# Reading an antibody interface on a minor tail protein

An arginine on one of the target's strands is the landmark of this site, with antibody side chains gathered around it. The target is a minor tail protein, possibly a single domain of it, and the binder is an antibody Fv. Every structure and every effect on binding described here is computed rather than measured.

Target sequence: MTTVKQHKRSYANYLGSLGGTPEEPKNTVAPSITGTAQVGGTLTSNGGTWTGRPTPNLSRVWSAGGVVIVGATGLTYDPIVGDIGKTITVSVTGYSHEGRVTVTSIATTAVIGAE

Starting heavy and light chains: VH: QVQLQESGPGLVKPSETLSVTCTVSGGSISSAYVEWGWIRQPPGKGLEWIGSILNGALTFYNPSLKSRVTISVDTSKNQFSLKLSSVTAADTAVYYCARTRLDEINGRGVYEPTWFEHWGQGTLVTVSS VL: DIQMTQSPSTLSASVGDSVTITCRASQSVSSKLAWYQQKPGKAPKLLIYKASSLQSGVPSRFSGSGSGTEFTLTISSLQPDDFATYYCQQDRFTPFTFGQGTKLEIK

The two are predicted to dock like this:
Amino acid sequence: MTTVKQHKRSYANYLGSLGGTPEEPKNTVAPSITGTAQVGGTLTSNGGTWTGRPTPNLSRVWSAGGVVIVGATGLTYDPIVGDIGKTITVSVTGYSHEGRVTVTSIATTAVIGAE
Amino acid sequence: QVQLQESGPGLVKPSETLSVTCTVSGGSISSAYVEWGWIRQPPGKGLEWIGSILNGALTFYNPSLKSRVTISVDTSKNQFSLKLSSVTAADTAVYYCARTRLDEINGRGVYEPTWFEHWGQGTLVTVSS
Amino acid sequence: DIQMTQSPSTLSASVGDSVTITCRASQSVSSKLAWYQQKPGKAPKLLIYKASSLQSGVPSRFSGSGSGTEFTLTISSLQPDDFATYYCQQDRFTPFTFGQGTKLEIK
Repeated sequence: MTTVKQHKRSYANYLGSLGGTPEEPKNTVAPSITGTAQVGGTLTSNGGTWTGRPTPNLSRVWSAGGVVIVGATGLTYDPIVGDIGKTITVSVTGYSHEGRVTVTSIATTAVIGAE
Repeated sequence: QVQLQESGPGLVKPSETLSVTCTVSGGSISSAYVEWGWIRQPPGKGLEWIGSILNGALTFYNPSLKSRVTISVDTSKNQFSLKLSSVTAADTAVYYCARTRLDEINGRGVYEPTWFEHWGQGTLVTVSS
Repeated sequence: DIQMTQSPSTLSASVGDSVTITCRASQSVSSKLAWYQQKPGKAPKLLIYKASSLQSGVPSRFSGSGSGTEFTLTISSLQPDDFATYYCQQDRFTPFTFGQGTKLEIK
């Protein structure tokens, strides 16, 4: 096997694995939240539907009352007492080397106290 | 308005870790749709983006530095910090912190990265024995 | 990475002149291009964003144009305060990258 032959094949495989022209991330269905906005409850994020080449990576952060909850990056969030009276959103960032887009969910109802 | 101020060690020995901290005033490090960045400039040379942290959570690093760089946030002090490990003389530079606000597309809660409109004054870090 | 190439590297001009600085990207960055002014010992200052939008508080003698791979910064009727170094920066792709700079010197 020659080095020239190997490079040409690798380049062709790279283009084929991308499935066509590189494309920036786009959100086609918005992120959403399900679950109970209540202390002791669990909110679950859905990242929405995304297109792009390569397929975007998704990252998320939760916010309460429009203020980022630093460190709250998981698929779920459990509201705390400090959240009572605030609405919860999740912001999802789709990213790749072709770009970045951040989209925020519709807010939950205001967090209520435990039952 | 938002103000940014860098503080750093001044001098770091080769192979050690460079650490610079940016203190934010007139705004919150936890503001939504804000990206906090680090840019450096070797004396007499051009600008190089080091990395950024988006919404206090998602980091993006320059691939040329990725294995050596960490950006973190301390919300209790309203600060974000840069650590650059295994430094050499090539890492001597003025280090700037900067802020950008994501640009909203179509008014529909869709945001993209933008330009750096707020900069600190910079702090020189020299790597020397 | 997107290479940003400015020309000229150095430009000499007199107060009252009009000058143009060019920035070329190695691939299309659409209109995601910013221009900065930097004076010695100071941080960069944003002048133009989105290729042609003037930042608040920047004099109207500064203007930007271009899209895709080729961009220009034009400074009409140069003032003494305009002698500085100018950088372009693309913000389309990570890593964000800067041109090497254009030093505008008094003649």

Numbering runs sequentially along each chain, not by an antibody scheme. The arginine is target R100, which initially forms a salt bridge with heavy E35 and lies against heavy F60 and P113. Nearby are a valine patch (target V61, V68 and V70) and the acidic target loop residues E24 and E98. Each trial makes a change to the baseline, the best design up to that point.

## CDR-L1 and the CDR-H3 backbone pairing

Q: Light V29, in CDR-L1, makes no lasting contact with the target. What does light V29I do?

A: Predicted affinity increases, and the change enters the baseline. The isoleucine makes no lasting contact either, so the contacts do not explain the gain. Its extra carbon may help fill space within the light chain.

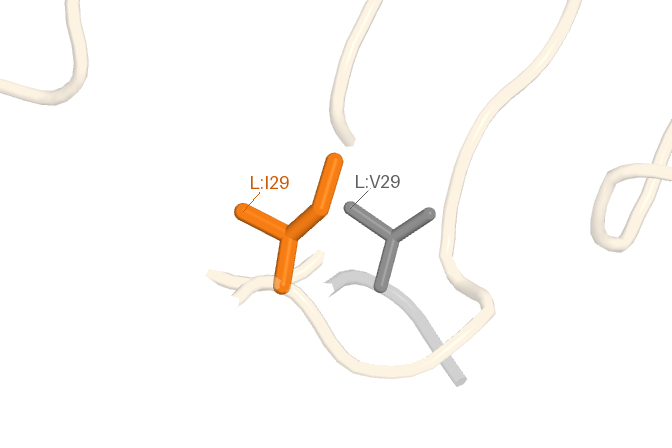
Light V29I, with no target residue near enough to draw; in the close-ups the old side chain is gray, the new one orange and any target residues blue. Dashes in these pictures mark polar contacts in a single prediction; the discussion ignores those that don't recur across predictions.

Q: Heavy Y111, in CDR-H3, rests against target T102 and shares a backbone hydrogen bond with it. How does heavy Y111V fare?

A: The design is less likely to bind, by the model, so tyrosine stays. Valine keeps the backbone bond but loses the side-chain contact, and the antibody shifts. Heavy Y33 and G109 lose their hydrogen bonds to target T104, and heavy N55 leaves target V68, while heavy A32 gains a backbone bond to target G66. The large ring probably helps hold the loop in position along the strand.

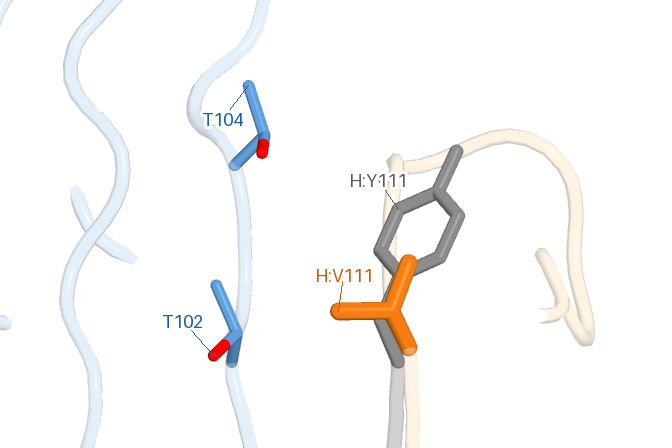
Heavy Y111V with target T102 and T104.

## The valine patch and the surroundings of target R100

Q: Heavy G56, in CDR-H2, just grazes target V70. What follows from heavy G56A?

A: The baseline takes on this alanine, because predicted affinity increases. It brushes both target V68 and V70, although heavy L54 loosens its contact with target T93. A methyl group suits a nonpolar patch, and replacing glycine may also make the loop less flexible.

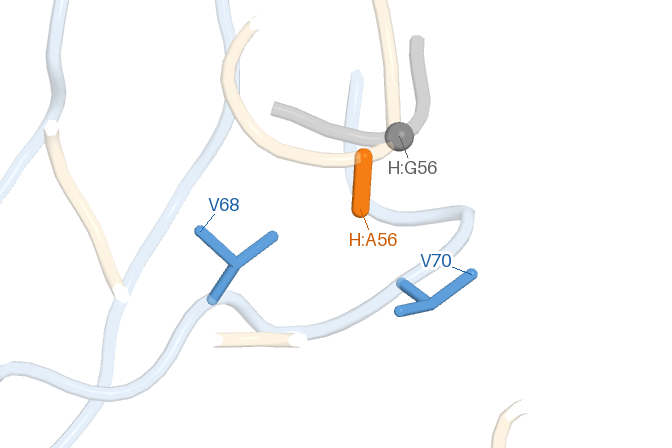
Heavy G56A with target V68 and V70.

Q: Heavy P113, in CDR-H3, lies against target R100. What is the effect of heavy P113L?

A: Predicted affinity is about the same, and proline is retained. Leucine trades the side-chain contact for a backbone hydrogen bond to target R100. Heavy L54 settles against target T93 and heavy A56 against target V68, but heavy Y111 comes off target T102. The gains and losses appear to cancel.

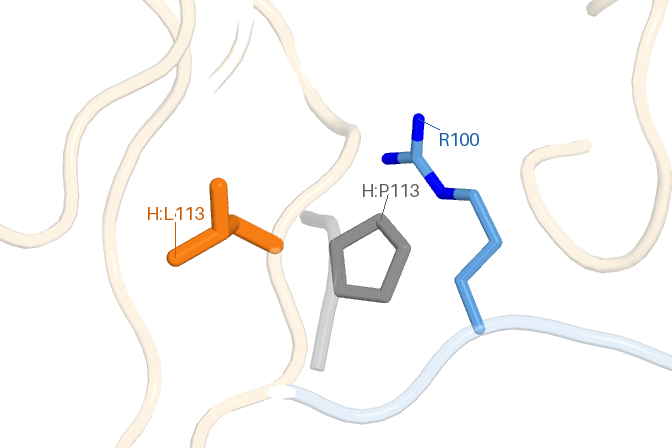
Heavy P113L with target R100.

Q: Light F93, in CDR-L3, leans on target E98. How does the design respond to light F93N?

A: It is about as likely to bind as before, by the model, and the baseline keeps phenylalanine. Asparagine hydrogen-bonds to the backbone of target S96 and H97 and sits against target G99. A neutral amide gripping the exposed backbone seems a fair substitute for the aromatic contact.

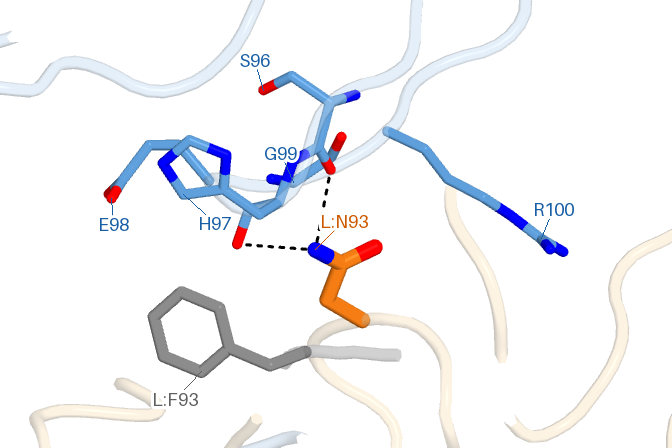
Light F93N with target S96, H97, E98, G99 and R100.

Q: Heavy L102, in CDR-H3, has only a glancing contact with target T102. What happens with heavy L102H?

A: Predicted affinity holds roughly level, so leucine remains. Histidine finds no consistent partner, and heavy Y111 again loses its side-chain contact with target T102. Neither contact seems decisive alone, which suggests that the cost of heavy Y111V came from the wider rearrangement.

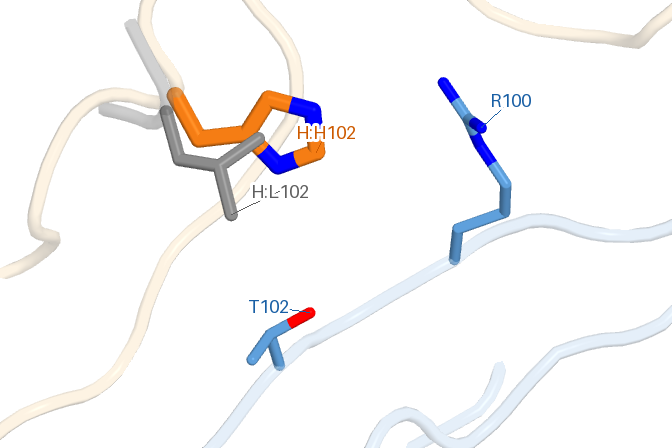
Heavy L102H with target R100 and T102.

## CDR-H2 on the sheet and CDR-L3 at the acidic loops

Q: Heavy F60, in CDR-H2, sits against target Y95 and R100. What comes of heavy F60E?

A: Predicted affinity decreases sharply, and the change is dropped. Glutamate does form a salt bridge with target R100, and heavy L54 moves against that arginine, but the ring's contacts are gone. Target R100 already has an acidic partner in heavy E35. Another probably cannot repay the cost of stripping water from a carboxylate and losing a broad aromatic surface.

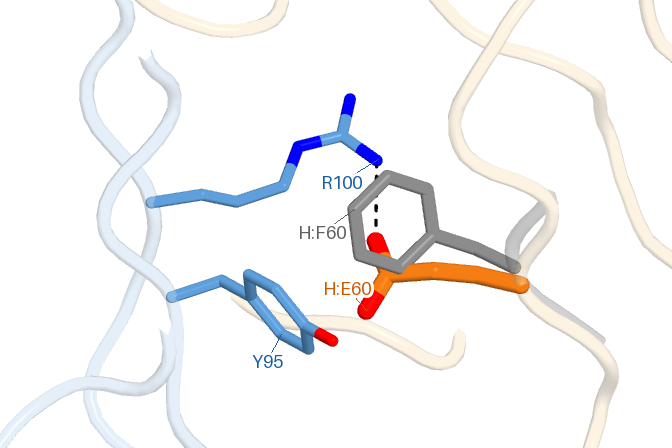
Heavy F60E with target Y95 and R100.

Q: Heavy L54, also in CDR-H2, lightly touches target T93, R100 and T102. Where does heavy L54T lead?

A: By the model, the design is far less likely to bind, and leucine is kept. No reliable binding position emerges, so there are no new contacts to interpret. Leucine may fill a space over the sheet that the shorter, more polar threonine cannot.

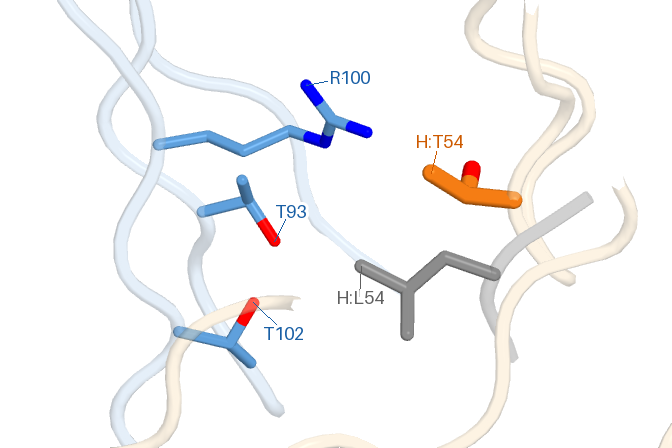
Heavy L54T with target T93, R100 and T102.

Q: Light R92, in CDR-L3, lies against target E24, forms a salt bridge with it and hydrogen-bonds to the backbone of target E98. What does light R92N bring?

A: A large decrease in predicted affinity keeps this change out of the baseline. Asparagine loses those interactions and only skims target G99. It lacks arginine's reach and positive charge, both of which probably matter here. Arginine may also offset heavy E112, whose negative charge sits close to that of target E24.

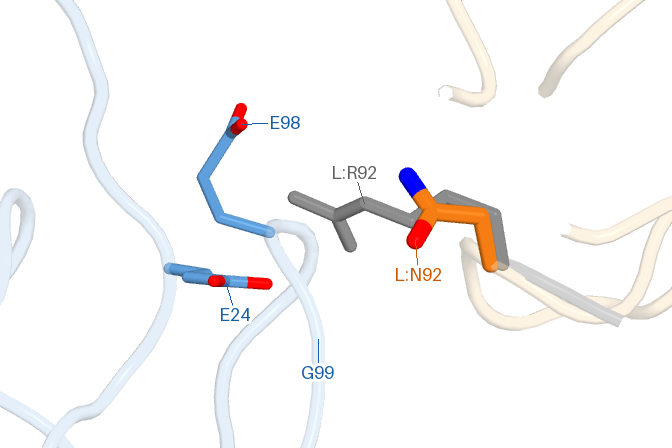
Light R92N with target E24, E98 and G99.

Q: The baseline still has heavy L54 in faint contact with target T93, R100 and T102. How does heavy L54R turn out?

A: Predicted affinity decreases steeply, so leucine stays. Again the complex cannot be placed with confidence. Arginine would bring bulk and a like charge next to target R100. Since a small polar residue and a long charged one both fare badly, the position probably needs a nonpolar side chain of about leucine's size.

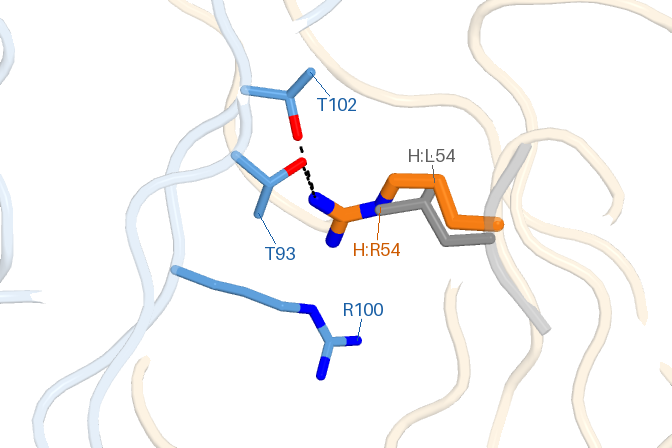
Heavy L54R with target T93, R100 and T102.

Q: Light F93 still rests on target E98. What is the result of light F93D?

A: The design becomes much less likely to bind, by the model, and the change is discarded. No dependable arrangement of the complex is found. Asparagine is nearly the same size as aspartate and was tolerated, so losing the ring is unlikely to be the cause. Repulsion from target E98 is the more plausible reason.

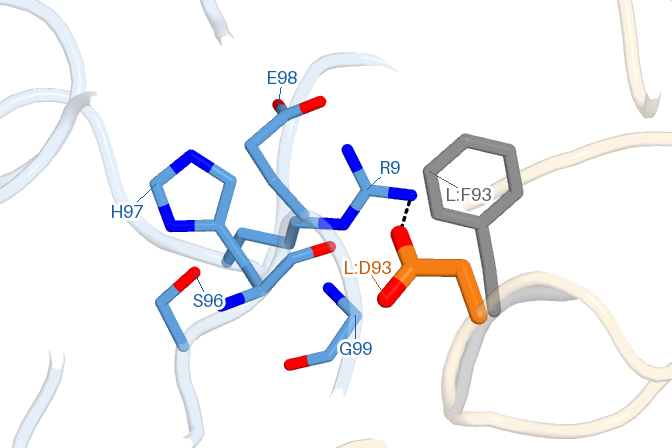
Light F93D with target R9, S96, H97, E98 and G99.

## CDR-H1 and the flanks of the CDR3 loops

Q: Heavy Y33, in CDR-H1, presses against target T104 and hydrogen-bonds to it. What does heavy Y33N do?

A: Predicted affinity increases, and asparagine is carried forward. It makes only slight contact with target S91, T102 and T104, while the neighboring heavy A32 now nestles against target G66. The smaller side chain may let CDR-H1 sit closer to the target, outweighing the lost hydrogen bond.

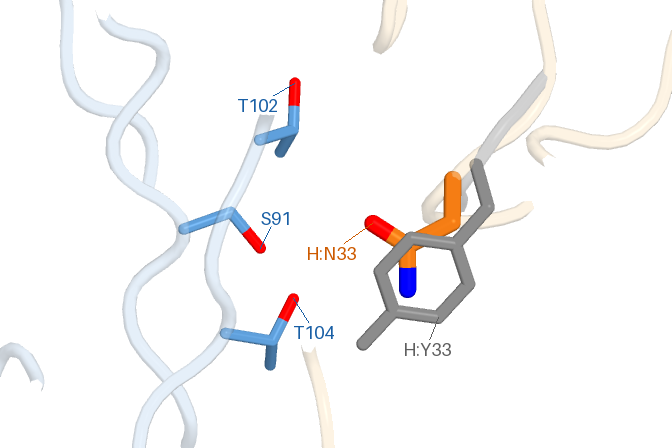
Heavy Y33N with target S91, T102 and T104.

Q: Light P95, in CDR-L3, has no persistent contact with the target. How does light P95D fare?

A: This design is more likely to bind, by the model, and becomes the baseline. Aspartate itself stays clear of the target, but the adjacent light T94 gains hydrogen bonds to the backbone of target S96 and G99 and lies against target H97. Removing proline's constraint probably lets the loop reshape. Unlike light position 93, this one does not touch target E98, which may be why an acid is acceptable.

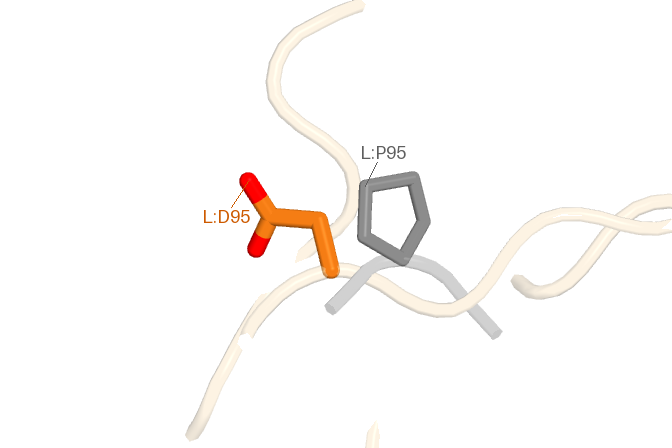
Light P95D, with no target residue near enough to draw.

Q: Heavy R101, in CDR-H3, has no regular partner on the target. What follows from heavy R101H?

A: Predicted affinity is essentially unchanged, and the baseline keeps arginine. Histidine does not engage the target either, so this side chain appears to contribute little to recognition.

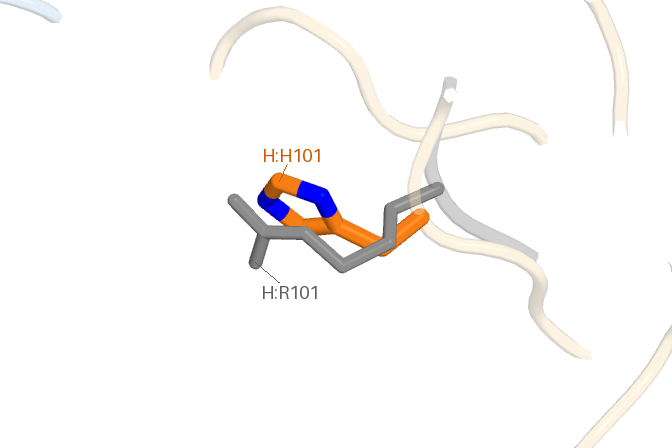
Heavy R101H, with no target residue near enough to draw.

## What this target wants from a binder

The best design combines heavy Y33N+G56A with light V29I+P95D. It is far more likely to bind than the starting design, by the model, and its interface is predicted with confidence.

Final heavy and light chains: VH: QVQLQESGPGLVKPSETLSVTCTVSGGSISSANVEWGWIRQPPGKGLEWIGSILNAALTFYNPSLKSRVTISVDTSKNQFSLKLSSVTAADTAVYYCARTRLDEINGRGVYEPTWFEHWGQGTLVTVSS VL: DIQMTQSPSTLSASVGDSVTITCRASQSISSKLAWYQQKPGKAPKLLIYKASSLQSGVPSRFSGSGSGTEFTLTISSLQPDDFATYYCQQDRFTDFTFGQGTKLEIK

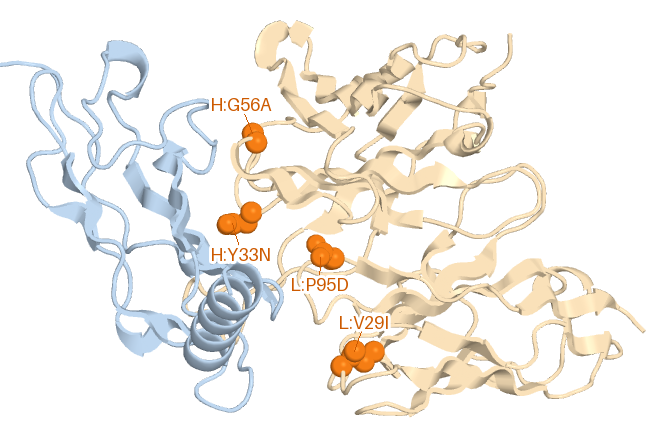
The whole final complex, with the target in pale blue, the binder in pale orange and the side chains that differ from the start as orange spheres.

The predictions favor a mostly nonpolar CDR-H2 over the sheet, with an aromatic ring at heavy 60 against target Y95 and R100, leucine at heavy 54 by target T93, and alanine at heavy 56 near the valine patch. Heavy E35 supplies the salt bridge to target R100 and heavy L58 covers target S59, T93 and Y95, though neither was varied. CDR-H3 pairs its backbone with target T102 and T104, and does better with tyrosine than valine at heavy 111.

At the acidic loops, the predictions favor a long, positive side chain at light 92 and an uncharged one, aromatic or amide, at light 93. They also favor asparagine over tyrosine at heavy 33 and aspartate over proline at light 95, apparently because neighboring residues then fit better. Isoleucine is preferred at light 29, for reasons the contacts do not reveal.

The changes to avoid, by the model, are an acid at light 93 beside target E98, a polar or charged residue at heavy 54, a short neutral residue at light 92, and giving up the ring at heavy 60 or 111, even when a salt bridge is gained or a backbone bond survives.